Notes on a minibinder for an L,D-transpeptidase from Lentisphaerota

Target, L,D-transpeptidase: MMALQRVNELSKTSSTIHPGDSLLYFEGTWSIKVSKSQFCLNLYFNDKLYRVYEVGVGRQDRTPSGTFEISTKSMRPSWSPPGREPLPYGHPENIIGTRWLGLRAIEGTDTSIKGYGIHGTIEPESVGTPSSAGCIRLRNEEVEELFDFIPEPSQAKVRVTIVE
Starting binder, a 79-residue minibinder: MTLLERLSLLAHRLIRASPKKKKRLVATLTRRVKKNSSNKKFLRKFFKRIRAMKKAKSKSKAARAAAQEIMFVLIKHFN

Modelled complex:
């Protein structure tokens, strides 16, 4: 399970991993809340706060508010800019960074809202600002951690609530 | 945002804070923690981690580790 693998990797890089927090949470329910005005993403395990990350959001309120779920996960994502051929992972102009978590609108949120996600960035200084085209940006090392906690969409639902 | 969420966000922002911003954020975080708890055992653990953060270089692995420890102490106490 990726959450357990992430804990093992953290143990290799830190001697302060706490067993009760890191090794036992992989069987439970994950959810996310994003506050656009606070530029933060809260990760919950069994409805209790587990992690907080600073995020970038869309300029001019382009990040939609609503209820979503994680619909896709991709490591080392390629990026298809509008009207262009895909840029592979690692290309200097691929702005997506190291991970992609795609969003699907649910529970009365306008289902025509598409193309949004939570992802890394090649511009870490933009995190904490409303400067994207609409997606939620994390620093690469932080989105990699988040990605590893989130189960595959086929195996478990992860609610993502985006609020002002 | 809940109190725990606000405190945790302040702790996360310490990772990359410049020396000037770090001083300000530590002061704010400390003031709010002390306003909301007088538990001496918790406060000793919290301030131990704050001291580690003060020694850590901005954006370093040590700063990230210190922030995670601060958040763990906050989550355990205020959850």
């Amino acid at each position: 399970m990726m959450a357990l693998q992430r804990v093992n990797e953290l143990s290799k890089t830190s001697s302060t991993i706490h067993p009760g927090d890191s090794l036992l949470y992989f069987e439970g329910t994950w959810s996310i809340k994003v506050s656009k005005s606070q530029f933060c993403l809260n990760l919950y395990f069994n409805d209790k706060l587990y992690r907080v990350y600073e995020v970038g959001v869309g300029r001019q309120d382009r990040t939609p508010s609503g209820t979503f779920e994680i619909s896709t996960k991709s490591m080392r994502p390629s990026w298809s800019p509008p009207g262009r051929e895909p840029l592979p992972y690692g290309h200097p102009e691929n702005i997506i960074g190291t991970r992609w978590l795609g969003l699907r609108a649910i529970e009365g949120t306008d289902t025509s809202i598409k193309g949004y996600g939570i992802h890394g960035t090649i511009e870490p200084e933009s995190v904490g600002t409303p400067s994207s085209a609409g997606c939620i940006r994390l620093r690469n090392e932080e989105v990699e951690e988040l990605f590893d906690f989130i189960p595959e969409p086929s195996q478990a639902k992860v609610r993502v609530t985006i609020v002002e | 945002m809940t109190l725990l969420e606000r405190l945790s966000l302040l702790a996360h922002r310490l990772i990359r804070a410049s020396p000037k911003k770090k001083k300000r954020l530590v002061a704010t975080l400390t003031r709010r923690v002390k306003k909301n708890s007088s538990n001496k055992k918790f406060l000793r653990k919290f301030f131990k981690r704050i001291r580690a953060m003060k020694k850590a270089k901005s954006k370093s692995k040590a700063a990230r580790a210190a922030a995670q420890e601060i958040m763990f102490v906050l989550i355990k106490h205020f959850n």

The structures and the effects of every mutation described here were computed from models and interface scoring; none was measured by experiment.

The first variant carried E69→D, on the binder's helix 4. According to the prediction, it bound the target about as well as the parent sequence, so the parent was kept. Neither the original glutamate nor the aspartate had a steady contact with the target. The swap also kept the negative charge and shortened the side chain only slightly, so a flat result is what one would expect at a position outside the working interface.

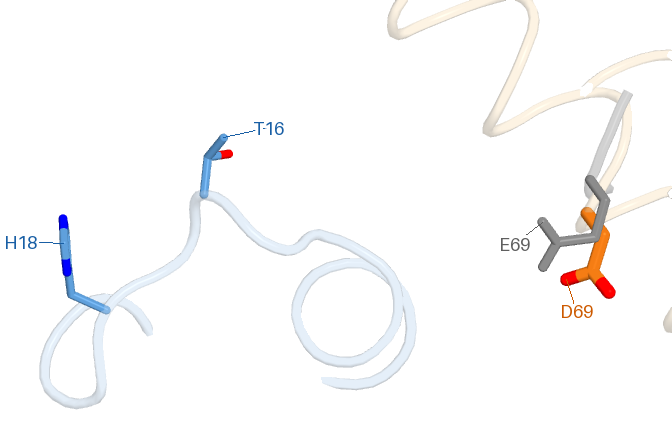
Close-up of E69→D, with the old side chain in gray, the new one in orange and target residues T16 and H18 in blue. Only one of the repeated predictions is pictured each time, with dashes for its possible hydrogen bonds; the text follows the consensus of the predictions, so the two can differ.

The next variant was H12→W/E69→S. It was flagged for a possible large loss of affinity, and the parent sequence stayed in place. In the parent, H12 on helix 1 lay against target residues V52, Y53 and E54 and hydrogen-bonded to target E142. With both mutations the model no longer settled on a reliable placement of the binder, so no new contacts can be read. Tryptophan is much bulkier than histidine and may not have fitted here, but the pair was not separated.

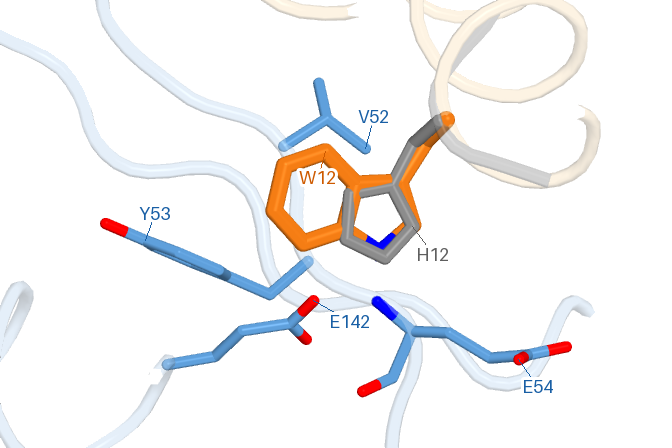
Close-up of H12→W, with the variant laid onto the earlier design's pose and target residues V52, Y53, E54 and E142 drawn.

Four mutations came together in L9→A/H12→G/K61→H/R64→I. In the binder, this set was predicted to weaken binding greatly, and it was not carried forward. L9 had rested on target C40 and V52, while A9 only grazed Q38. G12 kept no more than a slight touch on E54. R64, on helix 4, had formed salt bridges with target E141 and E142; I64 lay against R139 instead. H61 merely brushed E141. The whole binder also shifted. Lost greasy surface and lost charge pairing probably both contributed, though their shares cannot be divided.

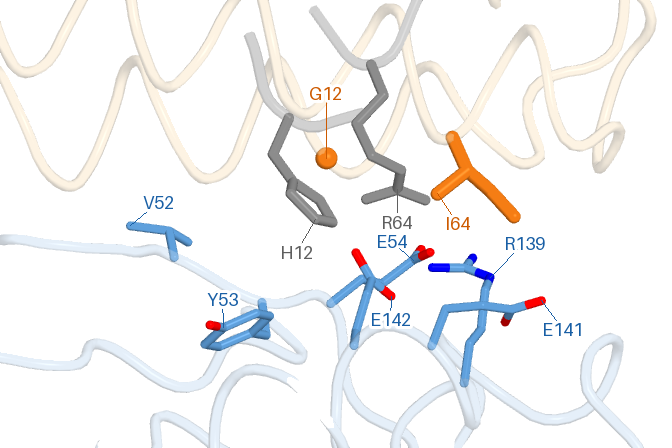
Close-up of H12→G and R64→I, with target residues V52, Y53, E54, R139, E141 and E142 drawn.

N79→L changed the last residue of the binder, in the loop after helix 4. The interface after this mutation was modelled as much less stable, and the parent sequence was retained. Both N79 and L79 sat against target K48, so the listed contacts do not explain the size of the drop. Leucine does give up asparagine's polarity beside a charged lysine, which may be part of the reason.

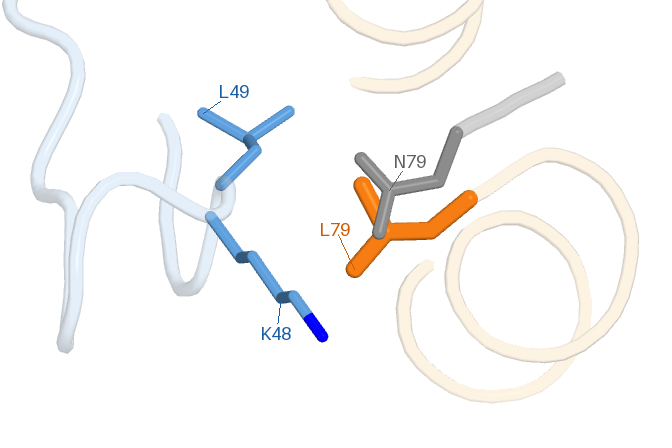
Close-up of N79→L, with target residues K48 and L49 drawn.

Q68→T, on helix 4, came next. According to the prediction, this variant bound the target no differently from the parent sequence, which therefore stayed as it was. Q68 had only a slight touch on target E145, and the shorter threonine had no steady contact at all. There was little to lose, which probably accounts for the result.

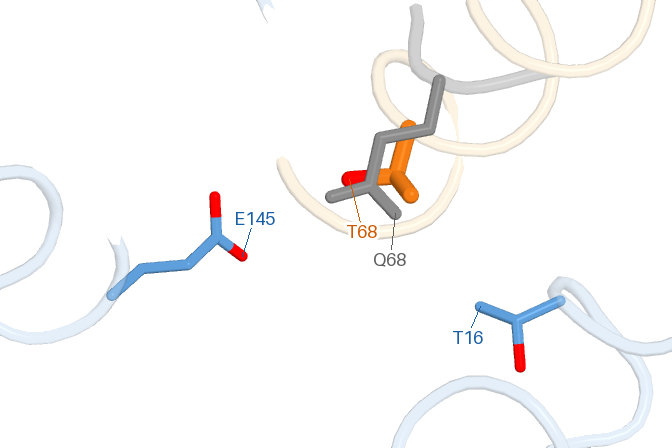
Close-up of Q68→T, with target residues T16 and E145 drawn.

Position 79 was then tried with an acid, N79→D. The flag was a possible loss of affinity, plain in size, and the parent sequence was kept. On charge alone, an aspartate near target K48 might look attractive. In the model, however, D79 touched K48 less than N79 had, and the salt bridge between binder K59 and target E125 also disappeared. The thinner contact may have mattered, but the contacts do not settle the cause.

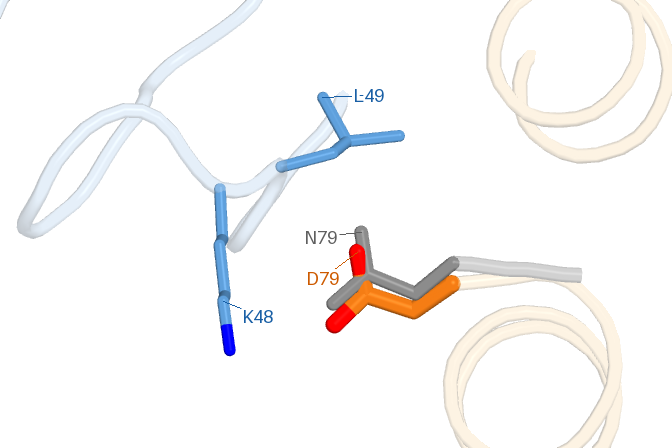
Close-up of N79→D, with target residues K48 and L49 drawn.

E69→R reversed the charge at a position already seen. In the binder, this mutation was predicted to leave binding about as it was, and the parent sequence did not change. Like E69, R69 had no steady contact with the target. The salt bridge from K59 to target E125 was lost here as well, yet the predicted binding held, which suggests that this bridge carried little weight by itself.

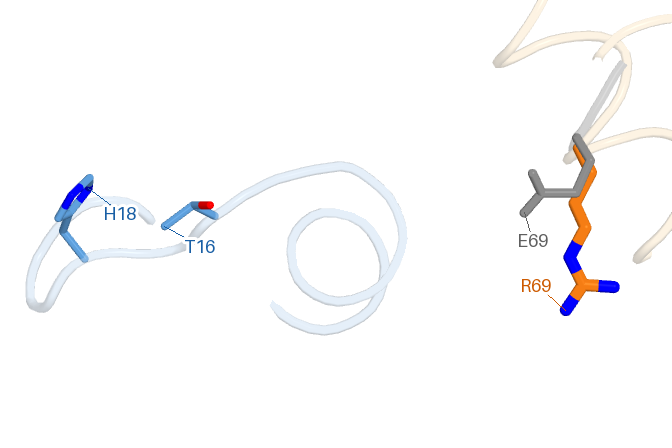
Close-up of E69→R, with target residues T16 and H18 drawn.

The next variant combined L9→P/I15→A/K61→R/E69→R. Its interface with the target was modelled as less stable, and the parent sequence remained. P9 lay against target Q38 and no longer reached C40 and V52. A15 lost a slight touch on E142, and R61 gained a slight one on E141. The binder shifted, and M1 and E5 lost contacts with the target, while R16 gained a salt bridge with E54. Proline usually disrupts a helix, so L9→P is a likely contributor, though it was never tested alone.

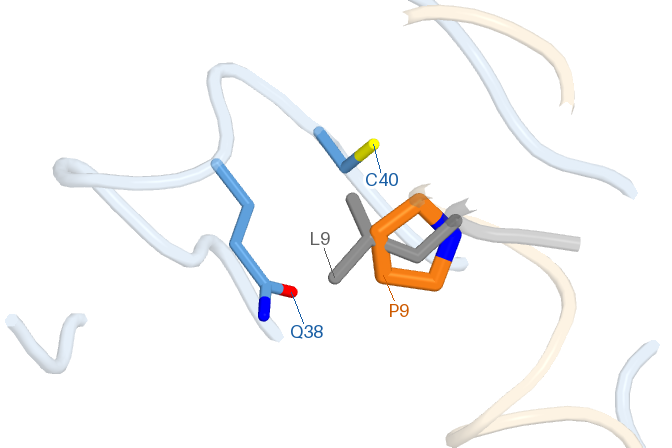
Close-up of L9→P, with the old binder laid onto the new pose and target residues Q38 and C40 drawn.

R16→Y/M71→Q changed one residue on helix 1 and one on helix 4. According to the prediction, this variant bound the target better than the parent sequence, and it became the new parent. R16 had sat against target R139, placing two positive charges close together. Y16 still lay against R139 without that clash, and it added contact and a hydrogen bond with E142. M71 had only grazed V52; the side chain of Q71 hydrogen-bonded to the backbone of V52. R64 gave up its contact and salt bridge with E142. Relief of the like charges is a plausible reason for the gain, but the two mutations cannot be credited separately.

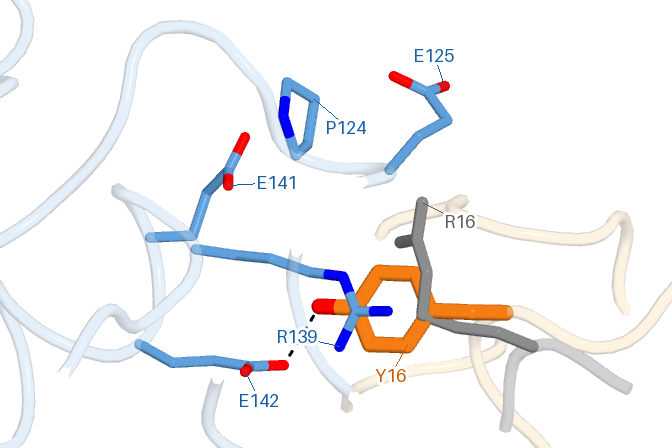
Close-up of R16→Y, with target residues P124, E125, R139, E141 and E142 drawn.

H12→N was made alone on that new parent. It was flagged for a possible gain in affinity, and it was carried forward. H12 had touched target Y53, E54 and E142 and hydrogen-bonded to E142 and to the backbone of E54. N12 kept both hydrogen bonds and its contact with Y53, using a smaller side chain. Binder R13 now lay against E54, though it lost its hydrogen bond to the backbone of Q38. A compact polar residue seems to suit this spot, since the polar contacts survived the loss of bulk.

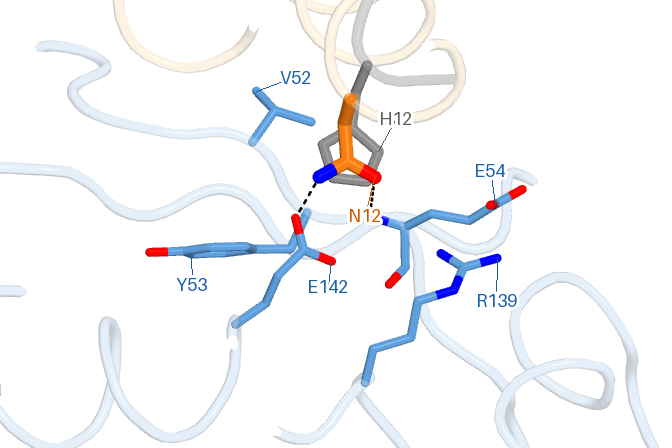
Close-up of H12→N, with target residues V52, Y53, E54, R139 and E142 drawn.

The next set was S8→M/K20→A/A67→G/Q68→S. In the binder, these mutations were predicted to strengthen binding, and the variant became the parent sequence. S8 had touched only target V52; M8 covered L49, R51 and V52. Positions 20 and 67 had no steady target contact before or after. S68 kept only light touches on R51 and E145, giving up the hydrogen bond Q68 had made to E145. The larger, greasier side chain at 8 is the likeliest source of the gain, but the other three changes were not ruled out.

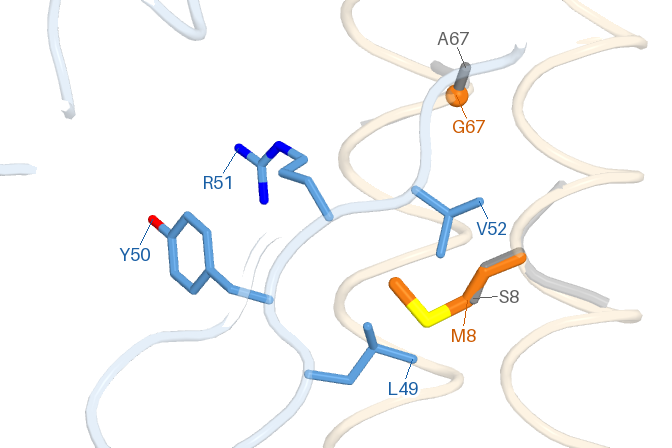
Close-up of S8→M and A67→G, with target residues L49, Y50, R51 and V52 drawn.

M8→A/N12→F/Y16→R/R32→L followed. The interface after these mutations was modelled as less stable, and the parent sequence was kept. A8 touched only target V52. F12 lay against Y53, E54 and E142 but could not keep N12's side-chain hydrogen bonds. R16 paired with E125, yet it again sat beside R139 with a matching charge. Position 32 had no steady contact either way. Less greasy cover and lost polar contacts fit the decline, without showing which change mattered most.

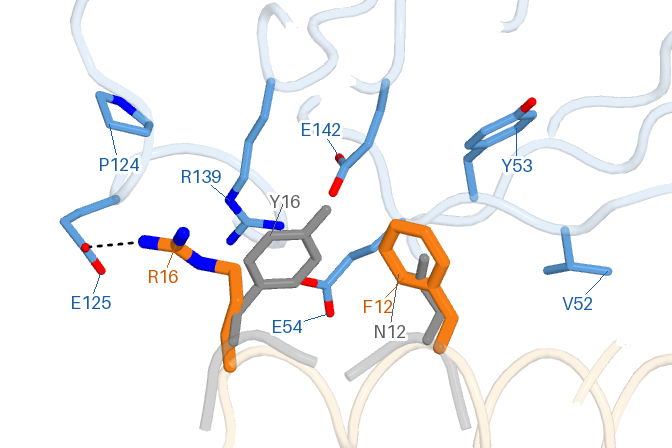
Close-up of N12→F and Y16→R, with target residues V52, Y53, E54, P124, E125, R139 and E142 drawn.

In N12→K/I75→V, a charged residue replaced N12 on helix 1 and a slightly smaller one replaced I75 on helix 4. According to the prediction, this variant bound the target far worse than the parent sequence, which was retained. N12 had bonded to E142 and the backbone of E54, and I75 had rested on target Y50. The variant gave no dependable pose, so its contacts cannot be compared. Valine is a mild change from isoleucine, which makes lysine the more suspect of the two, but that remains a guess.

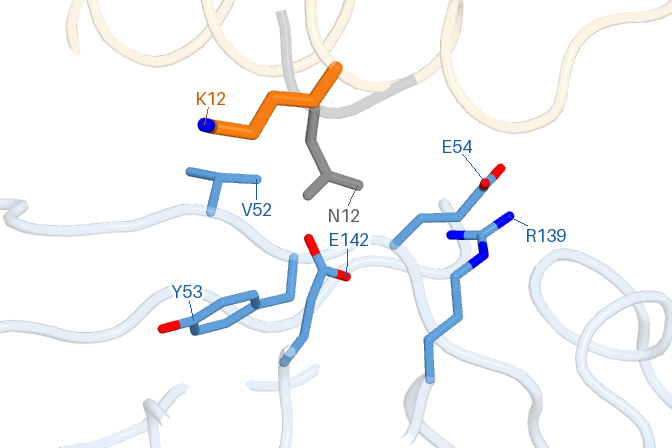
Close-up of N12→K, with the variant laid onto the earlier design's pose and target residues V52, Y53, E54, R139 and E142 drawn.

L4→N/E5→L exchanged the character of two neighbors on helix 1. It was flagged for a possible large loss of affinity, and the parent sequence stood. L4 had rested on target L49, which N4 only grazed. E5 had hydrogen-bonded to N42 and Y44; L5 lay against C40 and V52 instead. N12 also lost its contact with Y53 and its bond to the backbone of E54. Putting a polar group by L49 while removing one from N42 and Y44 probably hurt on both counts.

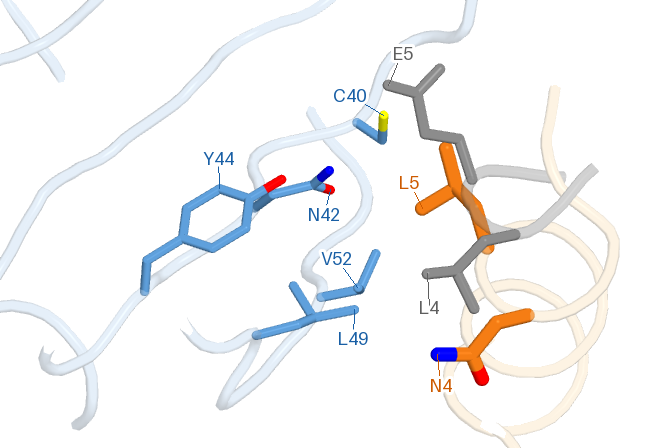
Close-up of L4→N and E5→L, with target residues C40, N42, Y44, L49 and V52 drawn.

The variant M8→V/N12→H/Y16→R/Q71→M revisited four positions. In the binder, the set was predicted to weaken binding greatly, and it was not carried forward. V8 still touched target L49 and V52 but not R51. H12 kept a hydrogen bond to E142 and lost the one to the backbone of E54. R16 formed salt bridges with E141 and E142 while sitting close to the like-charged R139. M71 had no steady contact, so Q71's bond to the backbone of V52 was gone. Several modest losses may have added up.

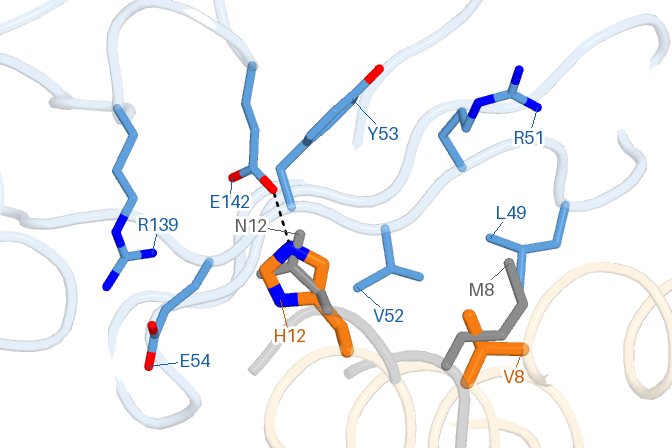
Close-up of M8→V and N12→H, with target residues L49, R51, V52, Y53, E54, R139 and E142 drawn.

The best design overall was therefore the one from S8→M/K20→A/A67→G/Q68→S, which also carried R16→Y, M71→Q and H12→N. It was predicted to bind far better than the starting binder.

Final binder: MTLLERLMLLANRLIYASPAKKKRLVATLTRRVKKNSSNKKFLRKFFKRIRAMKKAKSKSKAARAAGSEIQFVLIKHFN

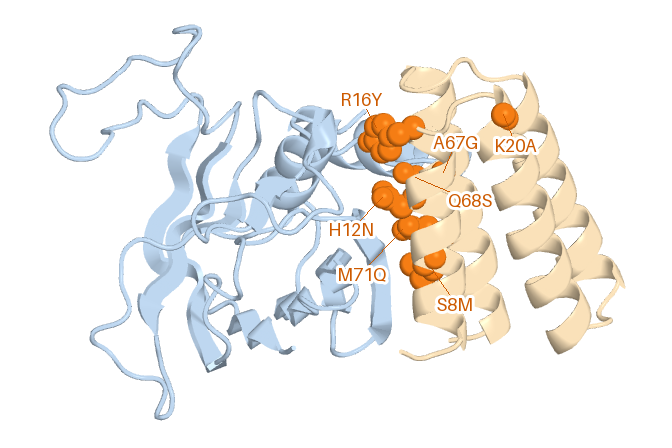
The whole final complex, with the target in pale blue, the binder in pale orange and the side chains that differ from the start as orange spheres.

For this target, the predictions favor a binder whose helix 1 carries most of the interface. Greasy side chains suit positions 4, 8 and 9, facing target L49, V52 and C40; methionine at 8 did best, though always tested in company. Position 5 seems to want an acid that can bond to N42 and Y44. Position 12 favors a small polar residue, and asparagine over histidine is the clearest gain because it was tested alone. At 16, tyrosine looks better than arginine, which sits near target R139, but that swap never came by itself. On helix 4, glutamine at 71 and isoleucine at 75 are worth keeping, as is R64 near the acidic E141, all with less certainty. The end of the chain favored asparagine at 79 over leucine or aspartate. Position 69 tolerated a change of charge and offers little to gain. What to avoid, on these predictions, is bulk or positive charge at 12, proline at 9, and trading a greasy contact for a polar one, or the reverse, where the target surface does not match.